Substitutions in a nanobody against a DUF5131 family protein

The target is a DUF5131 family protein from Helicobacter trogontum: MFNEIPTNVWLGTTIESHRVKDRIELIRDLKANVKWLSCEPLISDLGELDLSGIDWIVAGGESGARARPMQKEWVLKIKKQCKEQNVAFFFKQWGAYGEDGIKRSKKENSAKLDGEIYQEYPQKIHAFILGKLKSRYLNE

The starting nanobody, numbered sequentially along its chain: QVQLQESGGGLVQPGGSLRLSCAASGDLFGIVLVGWYRQSPGKQRELVATIINVGGTDHVYSVKGRFTISRENAKNAWYLQMNSLKPEDTGVYYCHAENIFGRESWGQGTQVTVSS

Backbone model:
Amino acid sequence: MFNEIPTNVWLGTTIESHRVKDRIELIRDLKANVKWLSCEPLISDLGELDLSGIDWIVAGGESGARARPMQKEWVLKIKKQCKEQNVAFFFKQWGAYGEDGIKRSKKENSAKLDGEIYQEYPQKIHAFILGKLKSRYLNE
Amino acid sequence: QVQLQESGGGLVQPGGSLRLSCAASGDLFGIVLVGWYRQSPGKQRELVATIINVGGTDHVYSVKGRFTISRENAKNAWYLQMNSLKPEDTGVYYCHAENIFGRESWGQGTQVTVSS
């Protein structure tokens, strides 16, 4: 743990199952520019989430020979709560088991959720990213 | 880790056009900024054009109006369309990418030579 976290620091934690969702409370009170949850691999229904203090959630399924299937309902519940609580939602990929439950390469299973790509970033970082561009443009 | 490979450079007459390509492979998660830079003989590397995708919208910025950056997500590829080329555009053109966490990657460059 840092003695001092700079204001441009990203702070994330992994929430792959309901058993570890108390980690959200651990990072909620820490100082960081962006606080985010890595729900990858998502291996259980996380249920109801209090996302206060959280800026971004990345959700995705497990890859590899020992991958566990991700249920679509778990993902949709996270997406809905992100919308309700103004948290950016990023669906990364299905992984080894597709939306239809069929095992294929992760490329073939894609990142489409109900036919669409949902890969948002937190709005608060737009100015930061654009500021990097201006710095490079003006100071090359 | 992201690997970038440029292509499409070459010799072209003044007034001509070239389209440079940048193909990306590896861990592409979180790439938000892609740019083209060039380095002319005896000069420092300079930004030519950049494209930012944040909030689902592409924000395009080009230093020179003759150059346009674009992106093709299905192929993990970015392009630089260069029109009305001049001898001063001669140099090595580099593709650059940066992810949301600040990790940068550079290609090895492709030579563009504008000469009559």

All structures and binding effects described here are computer predictions, not measurements.

The first mutant combines F29S in CDR1 with N53T in CDR2. In the starting nanobody, our initial reference, F29 rests against target residues W56, V58, F90 and K92, while N53 only grazes the target's Y121. The mutant scores far below the reference, and the model cannot place it on the target with confidence. The two substitutions cannot be separated, but F29S is the likelier cause, since it puts a small polar side chain where a ring covered a mostly hydrophobic patch.

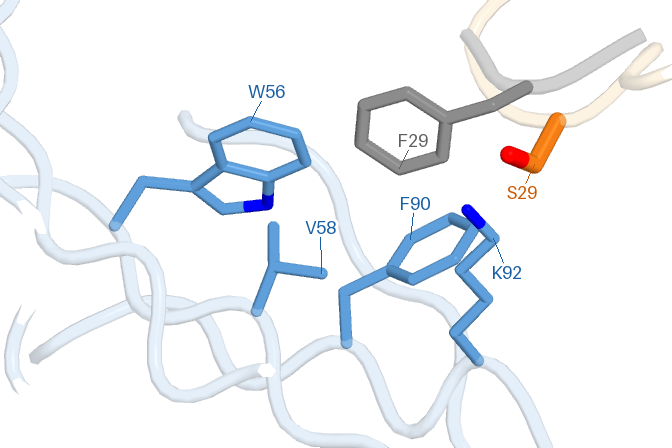
F29S beside target residues W56, V58, F90 and K92, with the old side chain in gray, the new one in orange and the target's residues in blue. Only one of the repeated predictions is pictured each time, with dashes for its possible hydrogen bonds; a bond that most other predictions lack is treated as absent in the text.

G30R changes the neighboring CDR1 position, a glycine in light contact with the target's Y121. This substitution is expected to reduce affinity sharply, and it yields no reliable binding mode. There may be too little room for a long, charged side chain, or the loop may need a backbone shape that glycine adopts more easily than other residues.

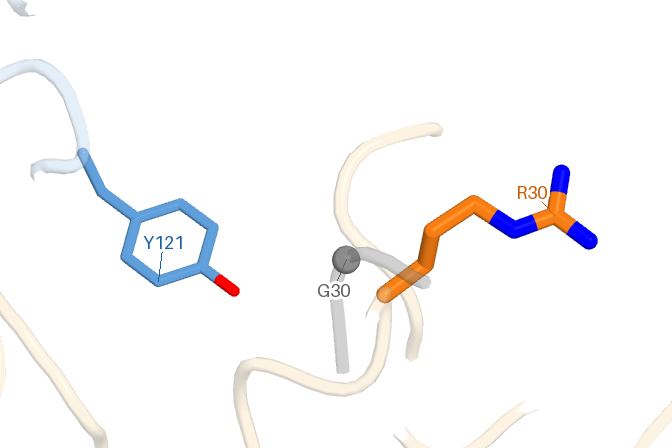
G30R next to the target's Y121.

Also in CDR1, V32 sits against the target's Y121 and I129, and V32F replaces it with an aromatic ring. The mutant underperforms in silico. Its position on the target is uncertain, so there are no new contacts to read. Both residues are hydrophobic, which suggests that the difficulty is size or shape.

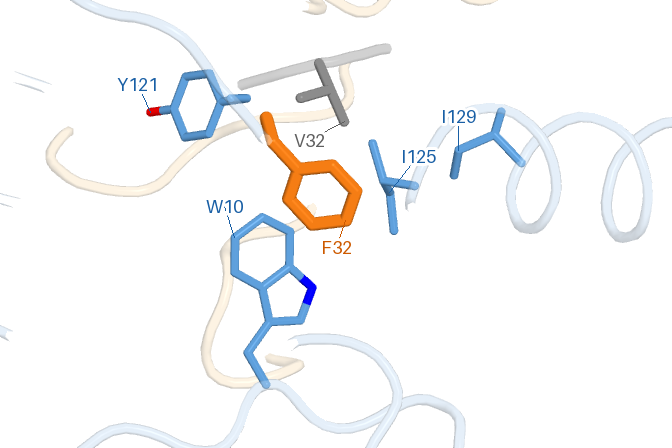
V32F among target residues W10, Y121, I125 and I129.

F29P returns to the phenylalanine that covers the target's W56, V58, F90 and K92, this time as a single substitution. It scores far below the reference, again without a dependable model of the complex. Proline is nonpolar, but it lacks the reach of phenylalanine and restricts the backbone. Either could spoil the fit of CDR1 to this patch.

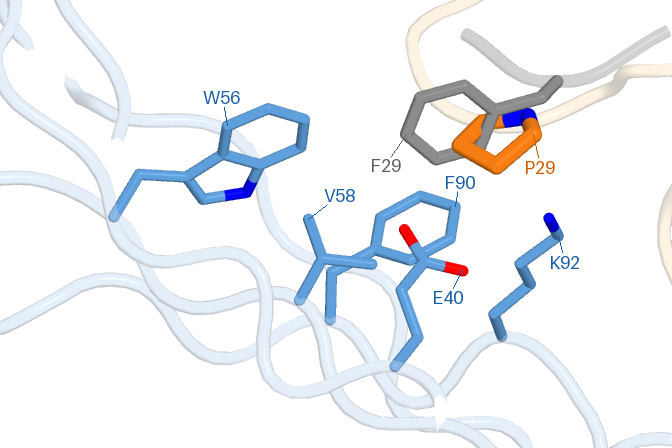
F29P with target residues E40, W56, V58, F90 and K92.

E98D and I100R are made together in CDR3. E98 forms salt bridges with the target's K132 and R136, and I100 lies against its W10, W56 and Y121. The pair is expected to reduce affinity greatly, and no trustworthy placement emerges. Aspartate keeps the negative charge but may be too short for the salt bridges, while arginine brings a bulky, charged group into an aromatic site. Either or both could be responsible.

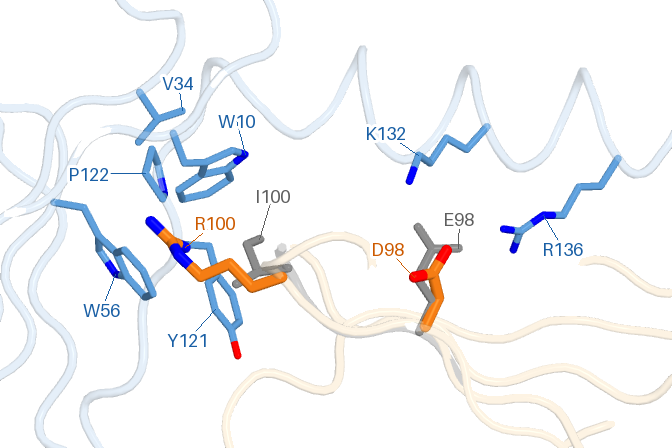
I100R and E98D laid onto the earlier design's pose, with target residues W10, V34, W56, Y121, P122, K132 and R136.

In CDR2, T50 touches L133, a helical residue of the target. T50N trades its branched side chain for an amide. This mutant outperforms the reference in silico and takes its place. N50 makes no consistent contact with the target in this model, although the nanobody's D27 gains a salt bridge to the target's K92. A small adjustment in how the nanobody sits is possible, but the contacts at position 50 do not explain the gain.

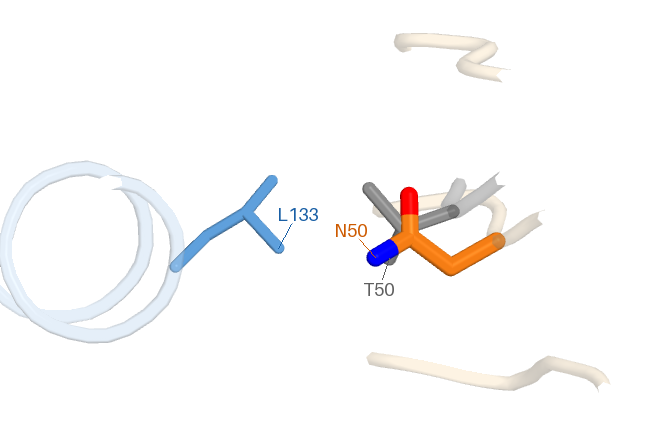
T50N near the target's L133.

L28I, made on the T50N reference, alters a CDR1 leucine that has no regular contact with the target. The mutant scores about level with the reference and is not carried forward. I28 also stays off the target, and a new contact between the nanobody's H96 and the target's Y137 brings no evident benefit. A swap between similar side chains outside the interface probably changes little.

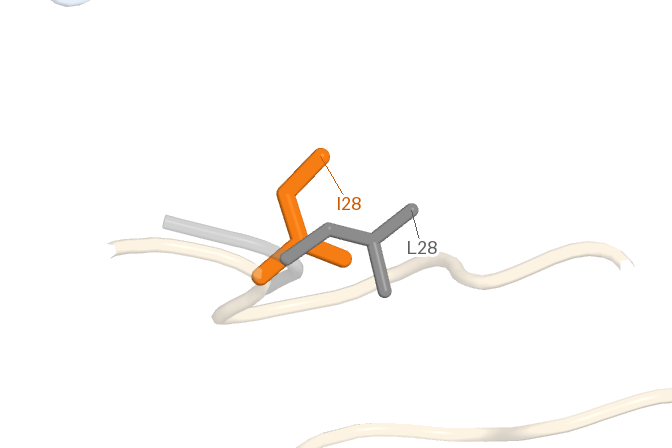
L28I, with no target residue close enough to be drawn.

The next mutant pairs V54L in CDR2 with I100V in CDR3. In the reference, V54 touches the target's Y121 and H126 and makes a backbone hydrogen bond to H126, while I100 contacts the target's W10, Y121 and I125. Together the substitutions are expected to enhance affinity greatly, and both join T50N in the reference.

L54 now lies against H126 and I129 on the target's helix. V100 keeps the contacts of isoleucine and adds the target's W56, while the salt bridge from the nanobody's D27 disappears. A longer side chain at one position and a shorter one at the other may let the hydrophobic surfaces meet more closely. Neither substitution is tested alone, so the credit belongs to the pair.

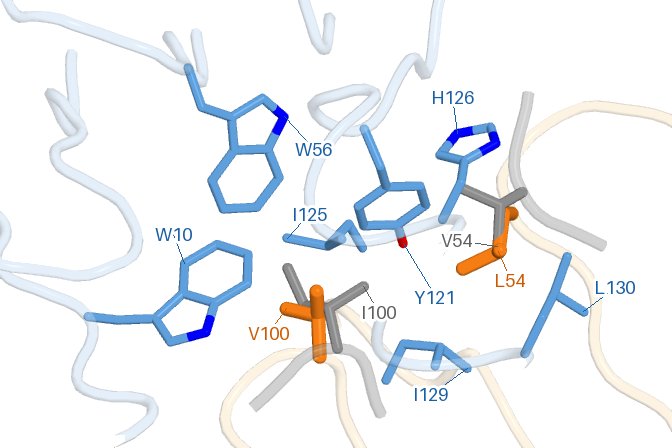
I100V and V54L among target residues W10, W56, Y121, I125, H126, I129 and L130.

G55D places an acidic side chain in CDR2, where glycine just brushes the target's Q119 and Y121. It scores below the reference. D55 finds no lasting partner on the target, and the nanobody's nearby I52 loses contact with the target's I129. Aspartate may distort a turn that suits glycine, loosening the loop while adding nothing in return.

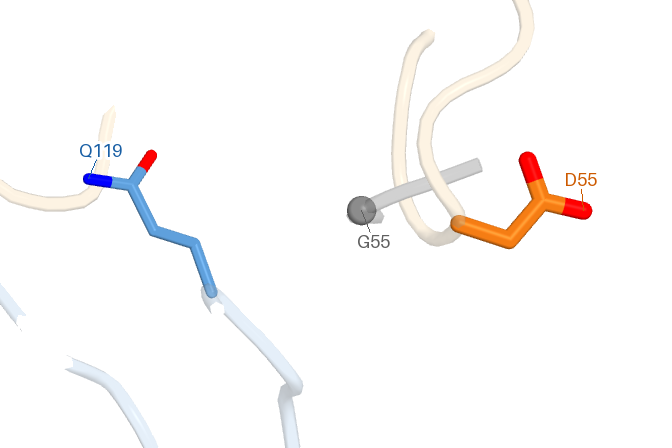
G55D near the target's Q119.

With F29M, a flexible hydrophobic side chain replaces the nanobody's ring against the target's W56, V58, F90 and K92. The result underperforms in silico. M29 still reaches F90 and K92, but no longer W56 or V58. Taken with the serine and proline mutants, this suggests that the patch needs the breadth of phenylalanine and that hydrophobicity alone is not enough.

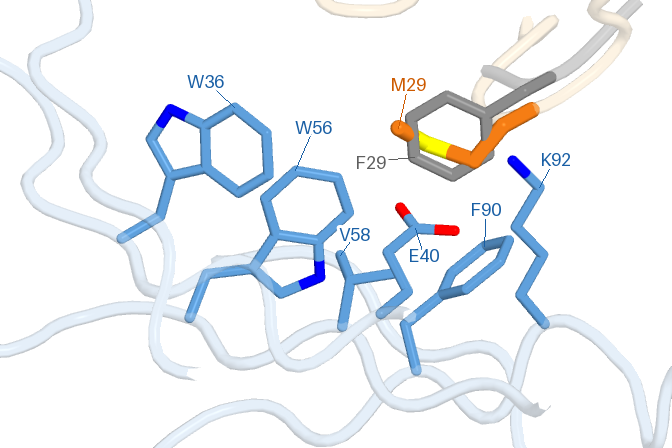
F29M with target residues W36, E40, W56, V58, F90 and K92.

L33I changes a CDR1 leucine that does not consistently touch the target. The mutant scores above the reference, so I33 is carried forward with N50, L54 and V100. The new side chain rests against the target's I129 and K132. Isoleucine is the same size as leucine but branches closer to the backbone, which probably puts its bulk where it can meet the helix.

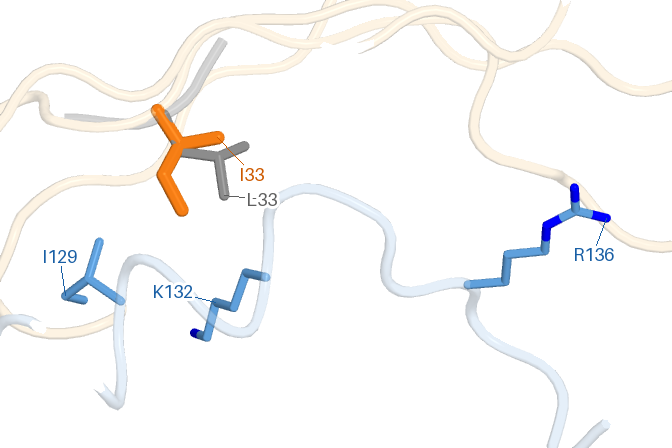
L33I beside target residues I129, K132 and R136.

V32Y puts a ring bearing a hydroxyl in place of the nanobody valine that touches the target's Y121 and I129. It is expected to reduce affinity. Y32 contacts I129 and L133 but not Y121, and the nanobody settles in a different position. Its I33 leaves the target's I129 and K132, and its framework residue L47 moves from the target's K134 to Y137. A salt bridge from D27 to the target's K92 and a backbone hydrogen bond from L54 to the target's H126 appear, but do not make up the difference. As with phenylalanine, the ring seems too large for this spot.

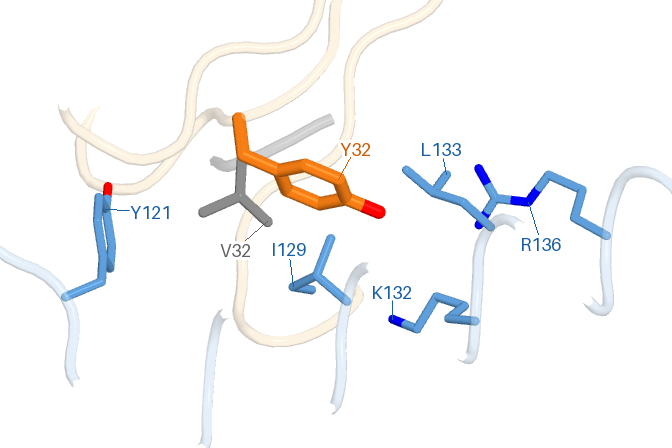
V32Y among target residues Y121, I129, K132, L133 and R136.

In CDR3, F101 nestles against the target's W10, W36 and W56, and F101Y adds only a hydroxyl to its ring. The mutant underperforms by a wide margin in silico. Y101 retains W10 but loses W36 and W56, and the nanobody's L47 parts from the target's K134. The tryptophan cluster probably offers the hydroxyl neither room nor a good hydrogen-bonding partner, forcing the ring out of place.

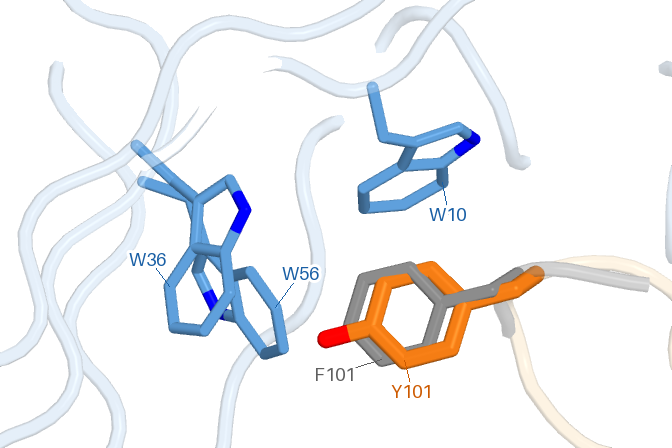
F101Y with target residues W10, W36 and W56.

V32G removes the nanobody side chain that meets the target's Y121 and I129. This mutant scores far below the reference. G32 makes no stable contact, and the nanobody moves on the target. Its I33 loses the target's K132, its L47 loses K134, and its N50 gives up a hydrogen bond that it makes to the K132 backbone in the current reference. New contacts from the nanobody's L47 and Y61 to the target's Y137, and from the L54 backbone to the target's H126, do not compensate. Since both larger and smaller residues do worse, valine appears to fill a space of about its own size and help hold the binder in position.

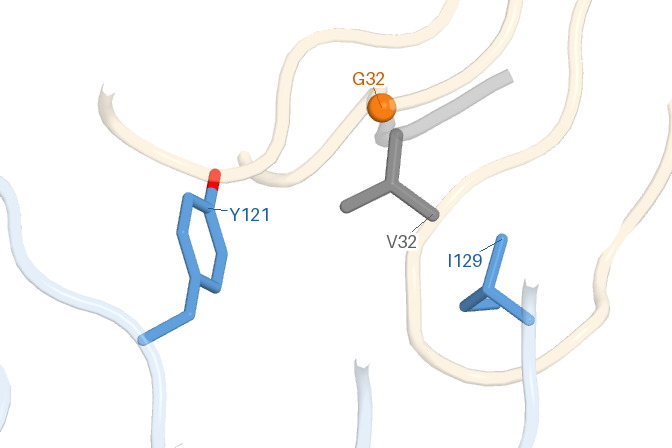
V32G beside target residues Y121 and I129.

V32W and N50L alter CDR1 and CDR2 together. In the reference, V32 contacts the target's Y121 and I129, while N50 touches the target's L133 and hydrogen-bonds to the backbone of K132 and L133. The combination is expected to reduce affinity substantially. In a displaced binding mode, W32 keeps only I129 and L50 lies against the target's Y137. The nanobody's L47 also moves from K134 to Y137, and its I33 loses I129 and K132. Tryptophan probably crowds the site as the other rings do, and a leucine side chain cannot make the hydrogen bonds of asparagine, but the share of each is unknown.

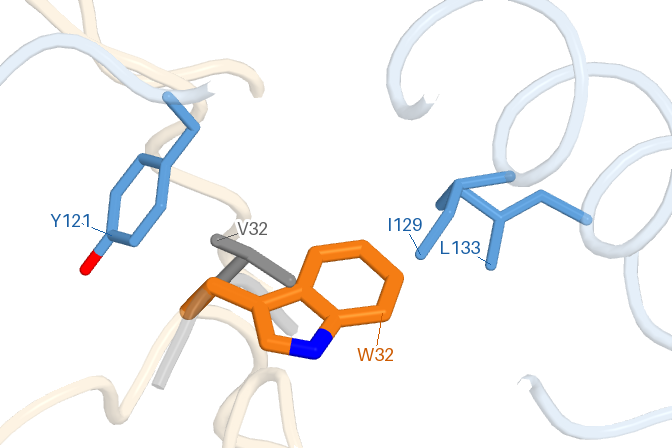
V32W with target residues Y121, I129 and L133.

The best design overall carries L33I, T50N, V54L and I100V. It scores far above the starting nanobody, and its interface is predicted with confidence. Its sequence is: QVQLQESGGGLVQPGGSLRLSCAASGDLFGIVIVGWYRQSPGKQRELVANIINLGGTDHVYSVKGRFTISRENAKNAWYLQMNSLKPEDTGVYYCHAENVFGRESWGQGTQVTVSS

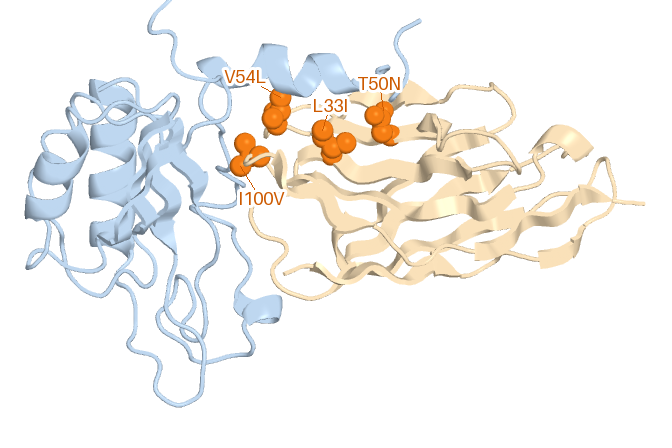
The final complex, with the target in pale blue, the nanobody in pale orange and the side chains that differ from the start as orange spheres.

Against this target, the predictions favor closely fitted hydrophobic side chains on adjoining surfaces. One is the aromatic face of the target's strands, where the nanobody's F29 covers W56, V58, F90 and K92, and its F101 meets W10, W36 and W56. Phenylalanine is the preferred residue among those tried at both positions. Beside them, a compact valine at nanobody position 100 fits against the target's W10 and Y121.

The other surface runs from the target's Y121 along the helix from H126 to L133, and it favors aliphatic residues of the kind found at the nanobody's V32, I33, I52 and L54. Toward the end of that helix, the nanobody's N50 supplies an amide for the backbone of K132 and L133, and its E98 supplies a negative charge for K132. Its H59, Y61 and L47 extend the contact over the target's L130, L133, K134 and S135, though they are not varied here.

The predictions argue against a ring or a glycine at nanobody position 32, a hydroxyl on the ring at 101, a non-aromatic residue at 29, and the charged replacements tried for the glycines at 30 and 55. Arginine at 100, aspartate at 98 and leucine at 50 are also suspect, although each appears only alongside another substitution.